Interviewer: A tyrosine in a loop of phosphoribosylpyrophosphate synthetase, our target, lies against the first two helices of a 77-residue minibinder.

The target sequence is: MNNNSKHEINKIEYYKNKGYTASYHLINNKLIDVDTKKEYTVKDVTIDEEYRYEGYSNPADLSILYILTMHDGTKGTILAAYGPSANIELTSFLNKCSSKKNT

The starting binder is: ESILVRTLRWLRSVLKRMEKAPLDEENYEFYVRRYERILGRIEEFKELYRYFSPEERREFRELLREFRRLERRLFGQ

Structure prediction before any mutation:
Amino acid sequence: MNNNSKHEINKIEYYKNKGYTASYHLINNKLIDVDTKKEYTVKDVTIDEEYRYEGYSNPADLSILYILTMHDGTKGTILAAYGPSANIELTSFLNKCSSKKNT
Amino acid sequence: ESILVRTLRWLRSVLKRMEKAPLDEENYEFYVRRYERILGRIEEFKELYRYFSPEERREFRELLREFRRLERRLFGQ
Repeated sequence: MNNNSKHEINKIEYYKNKGYTASYHLINNKLIDVDTKKEYTVKDVTIDEEYRYEGYSNPADLSILYILTMHDGTKGTILAAYGPSANIELTSFLNKCSSKKNT
Repeated sequence: ESILVRTLRWLRSVLKRMEKAPLDEENYEFYVRRYERILGRIEEFKELYRYFSPEERREFRELLREFRRLERRLFGQ
């Protein structure tokens, strides 16, 4: 049985092994590193990759995994799950960030 | 292309696959729930529409057309 929800977990672990160990929350239009509490604005963030996931058995499995490099060289990920209400602030923030896929 | 354009195209492709999928009593609720999640996203995109680029607006209108097709399939007979 193929379970798409496990693909994002595997991808997160793959990137952790490549040094993408930070995780972030969006608070007051800034990405906040959950461990260091360091703050990043739109100009500080580069999106290296993005991956889209669709679950087979759970409608909540529509999600996007973003792989990020910050201006100070730190690296991390953020998983944007599409729940009953989407997080429009995170989408607006990320839409303004630089992306390696566009170079 | 912006993240928003890629997201809009992705959601449209999800809707197209849902429209083509066979419906039965076992999977109908799954499709209704996914419809509801995409509707919520559409409502939030409407709040941003005045700030969209021309390409983003075109992609959003294409998404809405596909969404209405799915809506008719699920609820319109």

How do they meet?

Designer: The complex structures are predictions, and every effect on binding is computed from them rather than measured. That tyrosine is target Y82, and binder W10, L11 and R41 rest against it. The binder's first helix also forms salt bridges, from R6 to target E50 and from R17 to target E54. Its second helix runs from the target loop around P59 to target I88. Each trial is compared with the reference, the best design so far.

Interviewer: What happens with L4→A, in the first helix?

Designer: It is predicted to be severely damaging. L4 has a backbone hydrogen bond with target N95, and the variant has no reliable placement on the target. Alanine keeps the same backbone, so that contact alone doesn't explain the result.

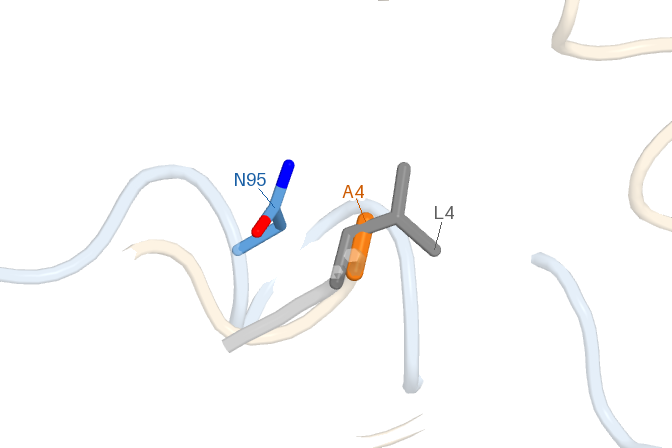
L4→A overlaid on the reference pose near target N95, with the old side chain gray, the new one orange and target residues blue. In every panel, a dashed line is a polar contact in that particular model; the text goes by what most predictions agree on, which may be fewer bonds.

Interviewer: And W10→T together with R17→K?

Designer: The pair is predicted to do great damage. W10 lies against target R52, L62, I64 and Y82, while R17 pairs with target E54. With both replaced, no convincing complex emerges. Threonine is too small to cover what tryptophan does, whereas lysine keeps the charge, but this trial cannot separate their effects.

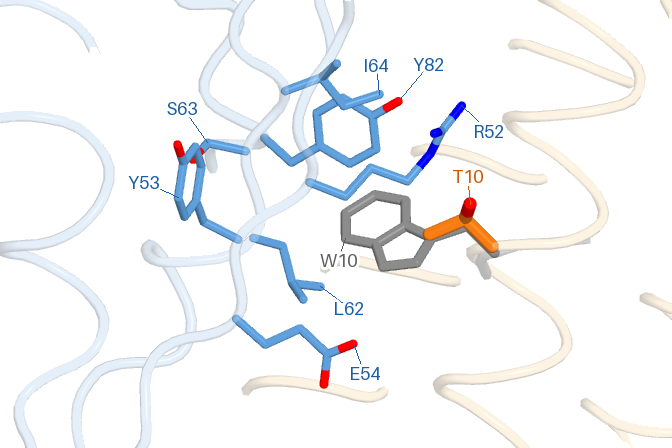
W10→T overlaid on the reference pose among target R52, E54, L62, I64 and Y82.

Interviewer: What about E1→S, at the binder's tip?

Designer: That is predicted to be advantageous, and it enters the reference. It removes a negative charge, but both side chains only graze target N102, so the contacts leave the gain unexplained.

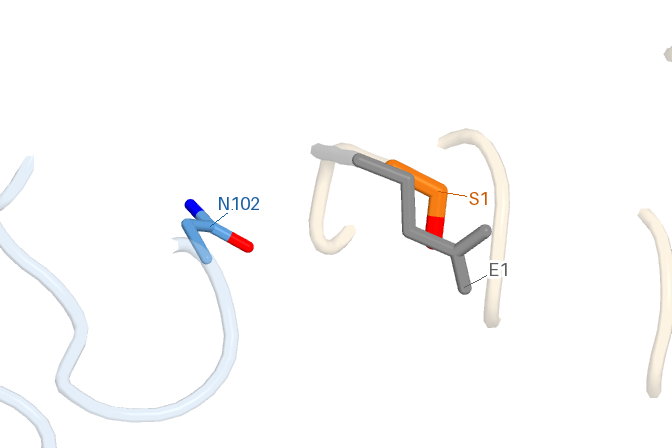
E1→S beside target N102.

Interviewer: How do T7→Q and E44→Q fare together?

Designer: They are predicted to be advantageous, and both are kept. T7 touches target I64 and hydrogen-bonds to R52. The longer Q7 still touches I64, but now lies against target Y82 and hydrogen-bonds to Y82 and T91. In the second helix, position 44 loses its charge and stays against target I88, while binder R37 gains contact with target P84. The new bonds may help, though neither mutation can take the credit alone.

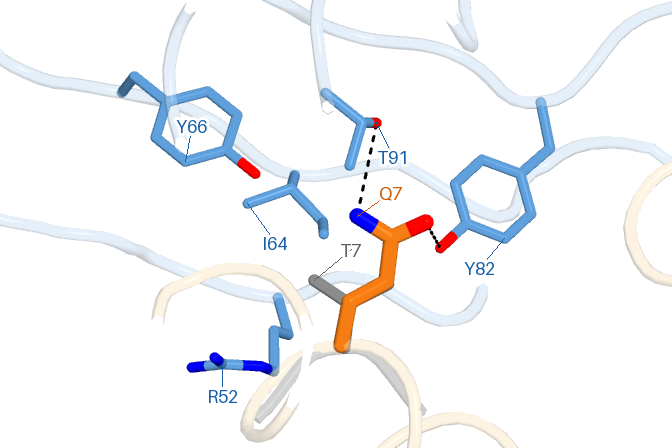
T7→Q among target R52, I64, Y66, Y82 and T91.

Interviewer: What does a positive charge do, with Q44→K?

Designer: It is predicted to be tolerated, with no real change, so Q44 stays. Lysine also rests on target I88. Binder Q7 and R41 gain hydrogen bonds to target Y66 and T91 respectively, but Q7 loses its packing against Y82, and these shifts may offset each other.

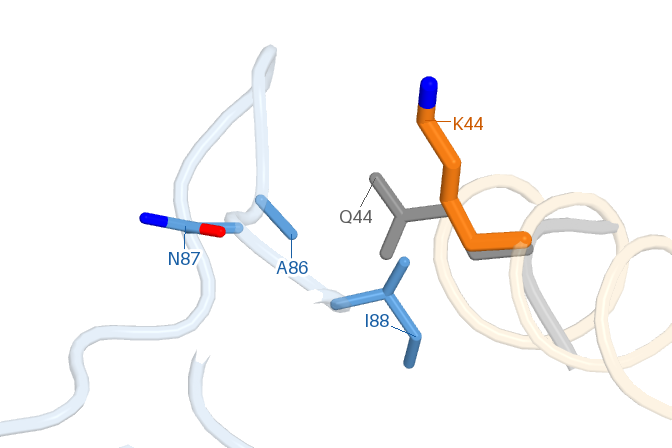
Q44→K near target A86, N87 and I88.

Interviewer: And F30→P, in the second helix?

Designer: Proline is predicted to be tolerated, though the reference keeps F30. The phenyl ring spans target Y56, N58 and P59, while proline reaches only P59. Binder Y31 takes over from R33 against P59, and R34 meets target A60, so the neighbours may compensate.

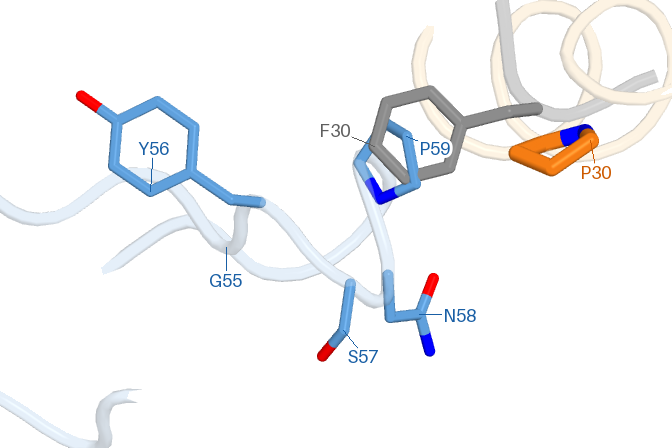
F30→P beside the target loop from G55 to P59.

Interviewer: What follows from L11→W?

Designer: Heavy damage is predicted. L11 sits against target Y82, and with tryptophan the binder cannot be placed with confidence. A plausible reading is that the space beside the tyrosine fits leucine but cannot take a bulky double ring.

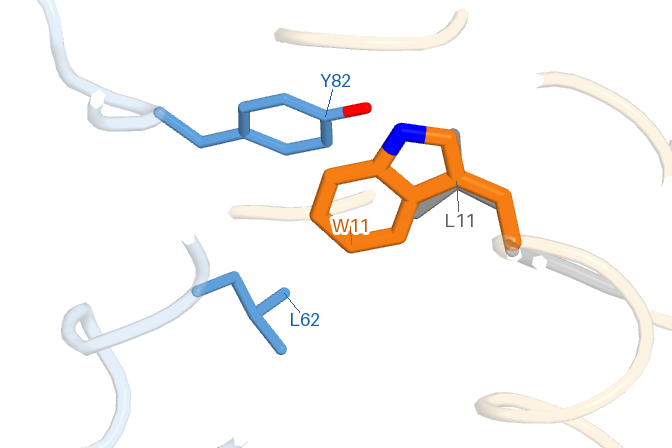
L11→W overlaid on the reference pose near target L62 and Y82.

Interviewer: How about L48→I?

Designer: This mutation is predicted to be advantageous and is carried forward. Both isomers touch target I88. Elsewhere, binder V14 gains contact with target L62, and R41 hydrogen-bonds to target T91. Branching nearer the backbone may subtly alter how the helices sit.

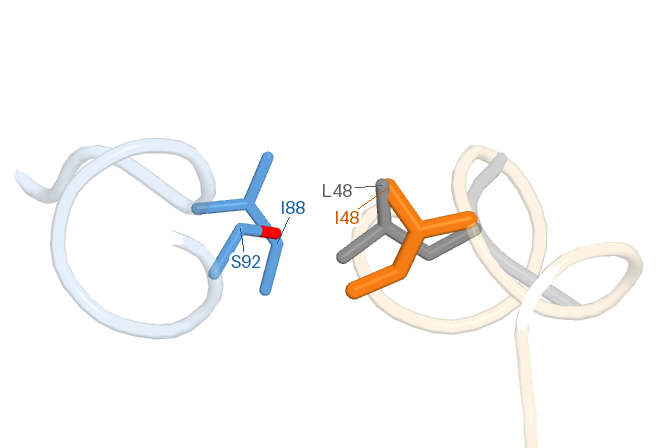
L48→I near target I88 and S92.

Interviewer: What does Q44→F do?

Designer: It is predicted to be highly damaging. Phenylalanine keeps the contact with target I88, but binder F45 and I48 lose theirs, and V14 parts from target L62. The ring may claim I88 at its neighbours' expense.

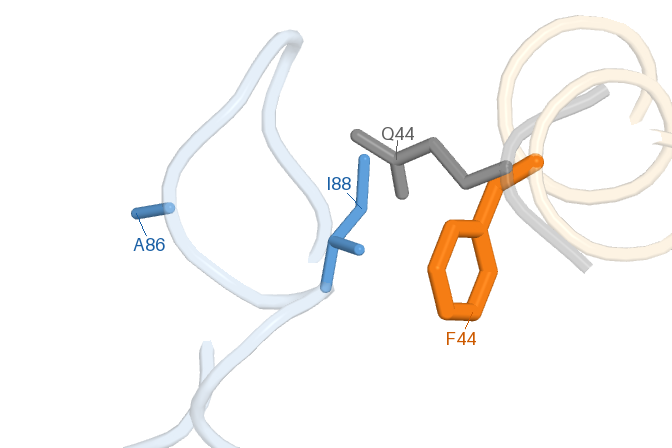
Q44→F beside target A86 and I88.

Interviewer: And L4→I?

Designer: Isoleucine is predicted to be tolerated, without a clear gain, so L4 remains. The backbone bond with target N95 survives and the side chain now leans on N95, while binder V14 loses target L62. Set beside the alanine result, this suggests that the position needs hydrophobic bulk more than a particular shape.

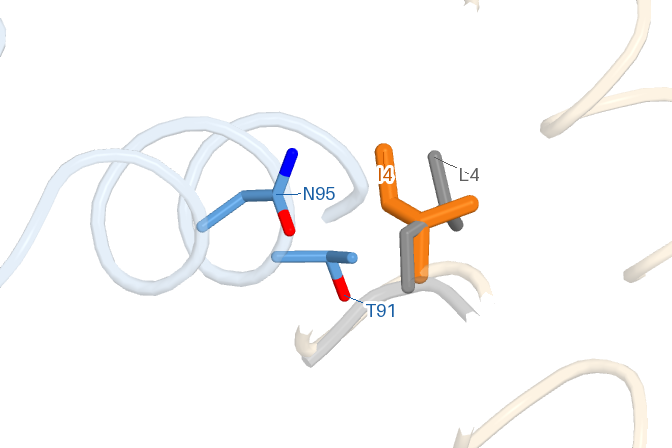
L4→I near target T91 and N95.

Interviewer: Where does Q44→M lead?

Designer: It is predicted to be very damaging. Methionine touches target A86 as well as I88, yet binder V14 loses target L62 and R41 loses its bond to target T91. Since glutamine and lysine fare much better than phenylalanine and methionine, I infer that this spot prefers a polar tip.

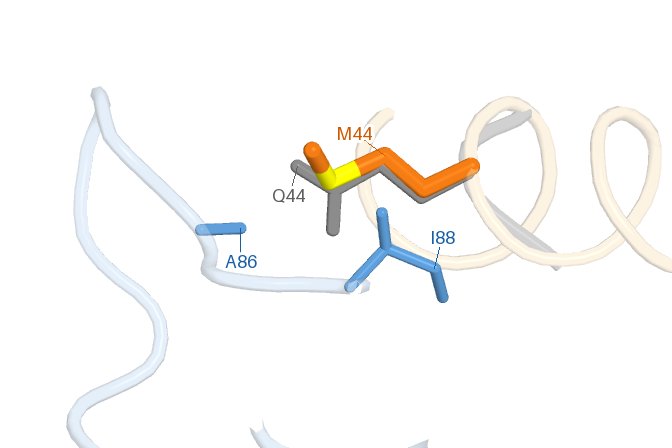
Q44→M beside target A86 and I88.

Interviewer: What about I3→V, in the first helix?

Designer: Valine is predicted to be advantageous and joins the reference. One carbon smaller, it gives up target I47 and E50 but keeps Y66, L94 and N95, including the backbone bond. Binder Q7 also settles against target T91. The smaller residue may let this end of the helix seat more comfortably.

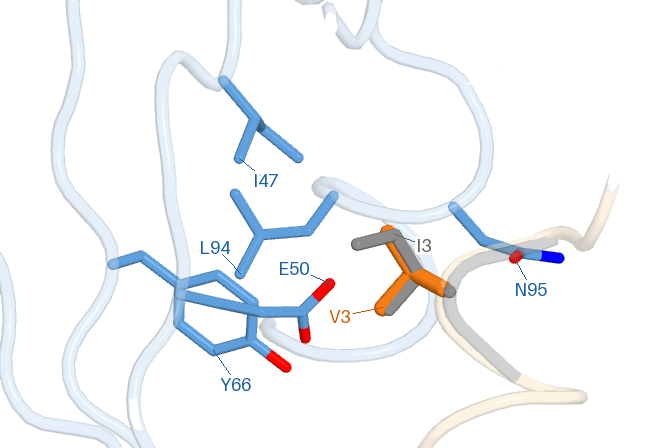
I3→V among target I47, E50, Y66, L94 and N95.

Interviewer: And G40→E, in the second?

Designer: An advantage is predicted, and E40 is kept. Glycine has no consistent contact, whereas glutamate reaches target P84. Binder W10 gains packing and a hydrogen bond with target E54 while leaving Y53. Binder Q7 shifts its packing from target T91 to Y82 and loses a bond to Y66. Replacing flexible glycine may also steady the helix, so the benefit need not come from charge.

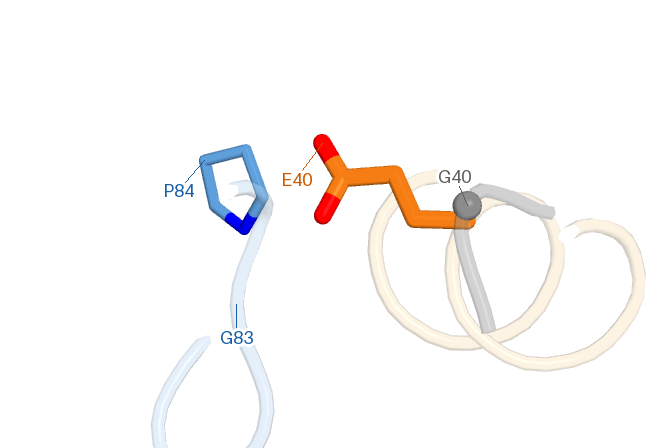
G40→E beside target G83 and P84.

Interviewer: How does R41→M turn out?

Designer: It is predicted to be damaging. Methionine still lies against target Y82 but lacks arginine's hydrogen bond to T91. Binder Q7 and L11 also stop packing against Y82, and E40 leaves target P84. Despite new contacts elsewhere, arginine's polar end appears to help organize this patch.

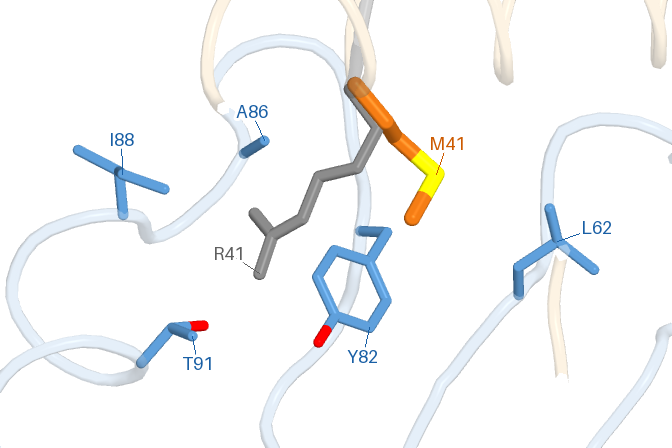
R41→M among target L62, Y82, A86, I88 and T91.

Interviewer: What of R6→E with R17→Y?

Designer: Together they are predicted to be severely damaging, leaving no dependable bound arrangement. In the reference, R6 forms a salt bridge with target E50 and a hydrogen bond to S99, despite the like charge of nearby R52, and R17 pairs with target E54. Neither replacement can make those salt bridges, and E6 may repel E50, but their separate shares are unknown.

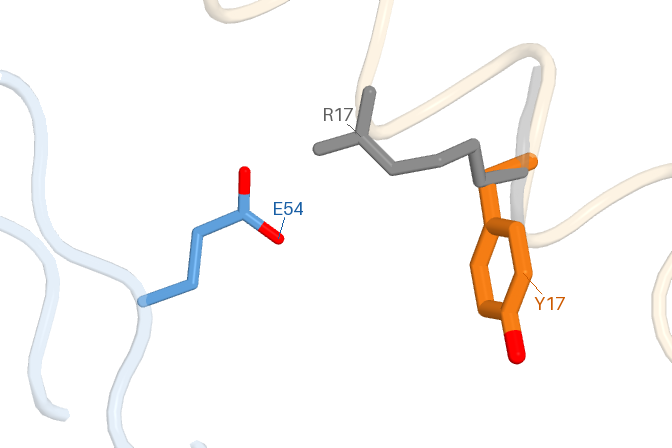
R17→Y overlaid on the reference pose beside target E54.

Interviewer: And E56→Y, in the binder's third helix?

Designer: This is predicted to be strongly damaging. E56 hydrogen-bonds to target N95, while tyrosine finds no lasting partner. Binder L4 gains contact with target T91 and N95, but R34 loses target L62. The glutamate may secure this edge of the interface.

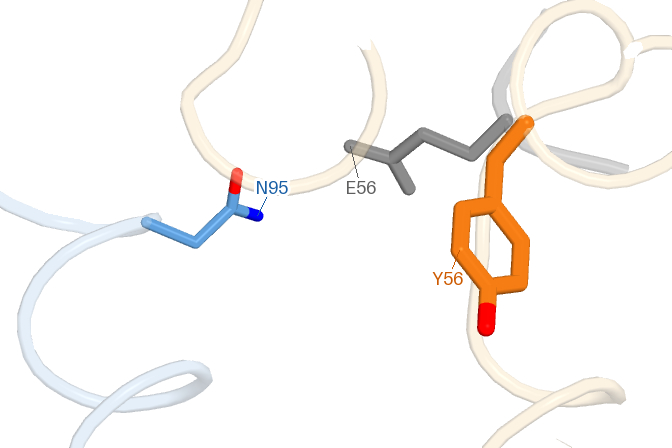
Binder E56→Y near target N95.

Interviewer: What happens with I38→M?

Designer: The prediction is that it is damaging. I38 rests against target L62, which methionine only brushes. Binder R37 and Q44 lose bonds to the target backbone at A60 and G83 respectively, though Q44 gains one at A86. The compact, branched side chain probably fits L62 better than a flexible one.

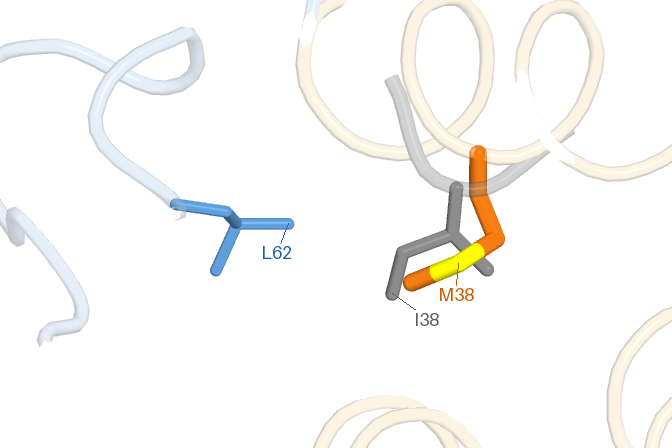
I38→M beside target L62.

Interviewer: How about V3→E with R34→E?

Designer: The combination is predicted to be highly damaging, and no trustworthy complex results. In the reference, V3 nestles against target Y66 and L94, while R34 hydrogen-bonds to the target backbone at G55 and P59. Glutamate would bring charge into a hydrophobic patch and cannot donate hydrogen bonds as arginine does. Either mutation, or both, could be responsible.

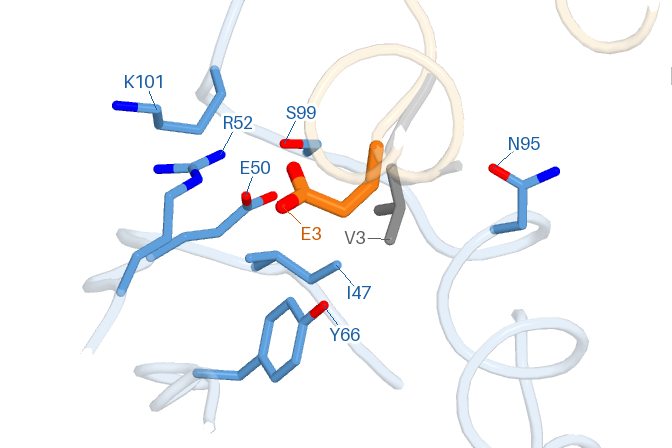
V3→E overlaid on the reference pose near target I47, E50, Y66 and N95.

Interviewer: Which design comes out best overall?

Designer: The one carrying E1→S, I3→V, T7→Q, G40→E, E44→Q and L48→I. Its predicted binding is far better than the starting design's, and its interface is modelled with confidence.

Its sequence is: SSVLVRQLRWLRSVLKRMEKAPLDEENYEFYVRRYERILERIEQFKEIYRYFSPEERREFRELLREFRRLERRLFGQ

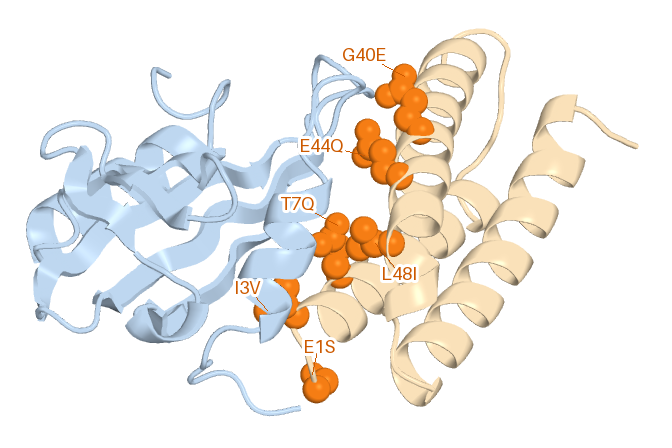
The whole final complex, with the target pale blue, the binder pale orange and side chains that differ from the start as orange spheres.

Interviewer: So what does this target want from a binder?

Designer: The predictions favor a closely fitted hydrophobic centre over target L62, I64 and Y82, made of binder W10, a moderately sized L11 and a branched I38. Nearby they favor valine at binder position 3 against target Y66 and L94, leucine or isoleucine at 4, and isoleucine at 48 against target I88.

Around that centre, they favor polar side chains with reach: binder Q7 and R41 toward target Y82 and T91, E40 toward P84, and E56 toward N95. Binder position 44 suits glutamine or lysine, while position 30 accepts proline as well as phenylalanine. The best model also keeps binder R6 and R17 opposite target E50 and E54, and R34 against the target's loop backbone, although the evidence for these, as for Q7 and W10, comes from paired mutations.

In the binder, the predictions argue against alanine at 4, tryptophan at 11, methionine at 38 or 41, large hydrophobic residues at 44 and tyrosine at 56. They also disfavor combinations that shrink W10 or reverse the charge of R6 or R34.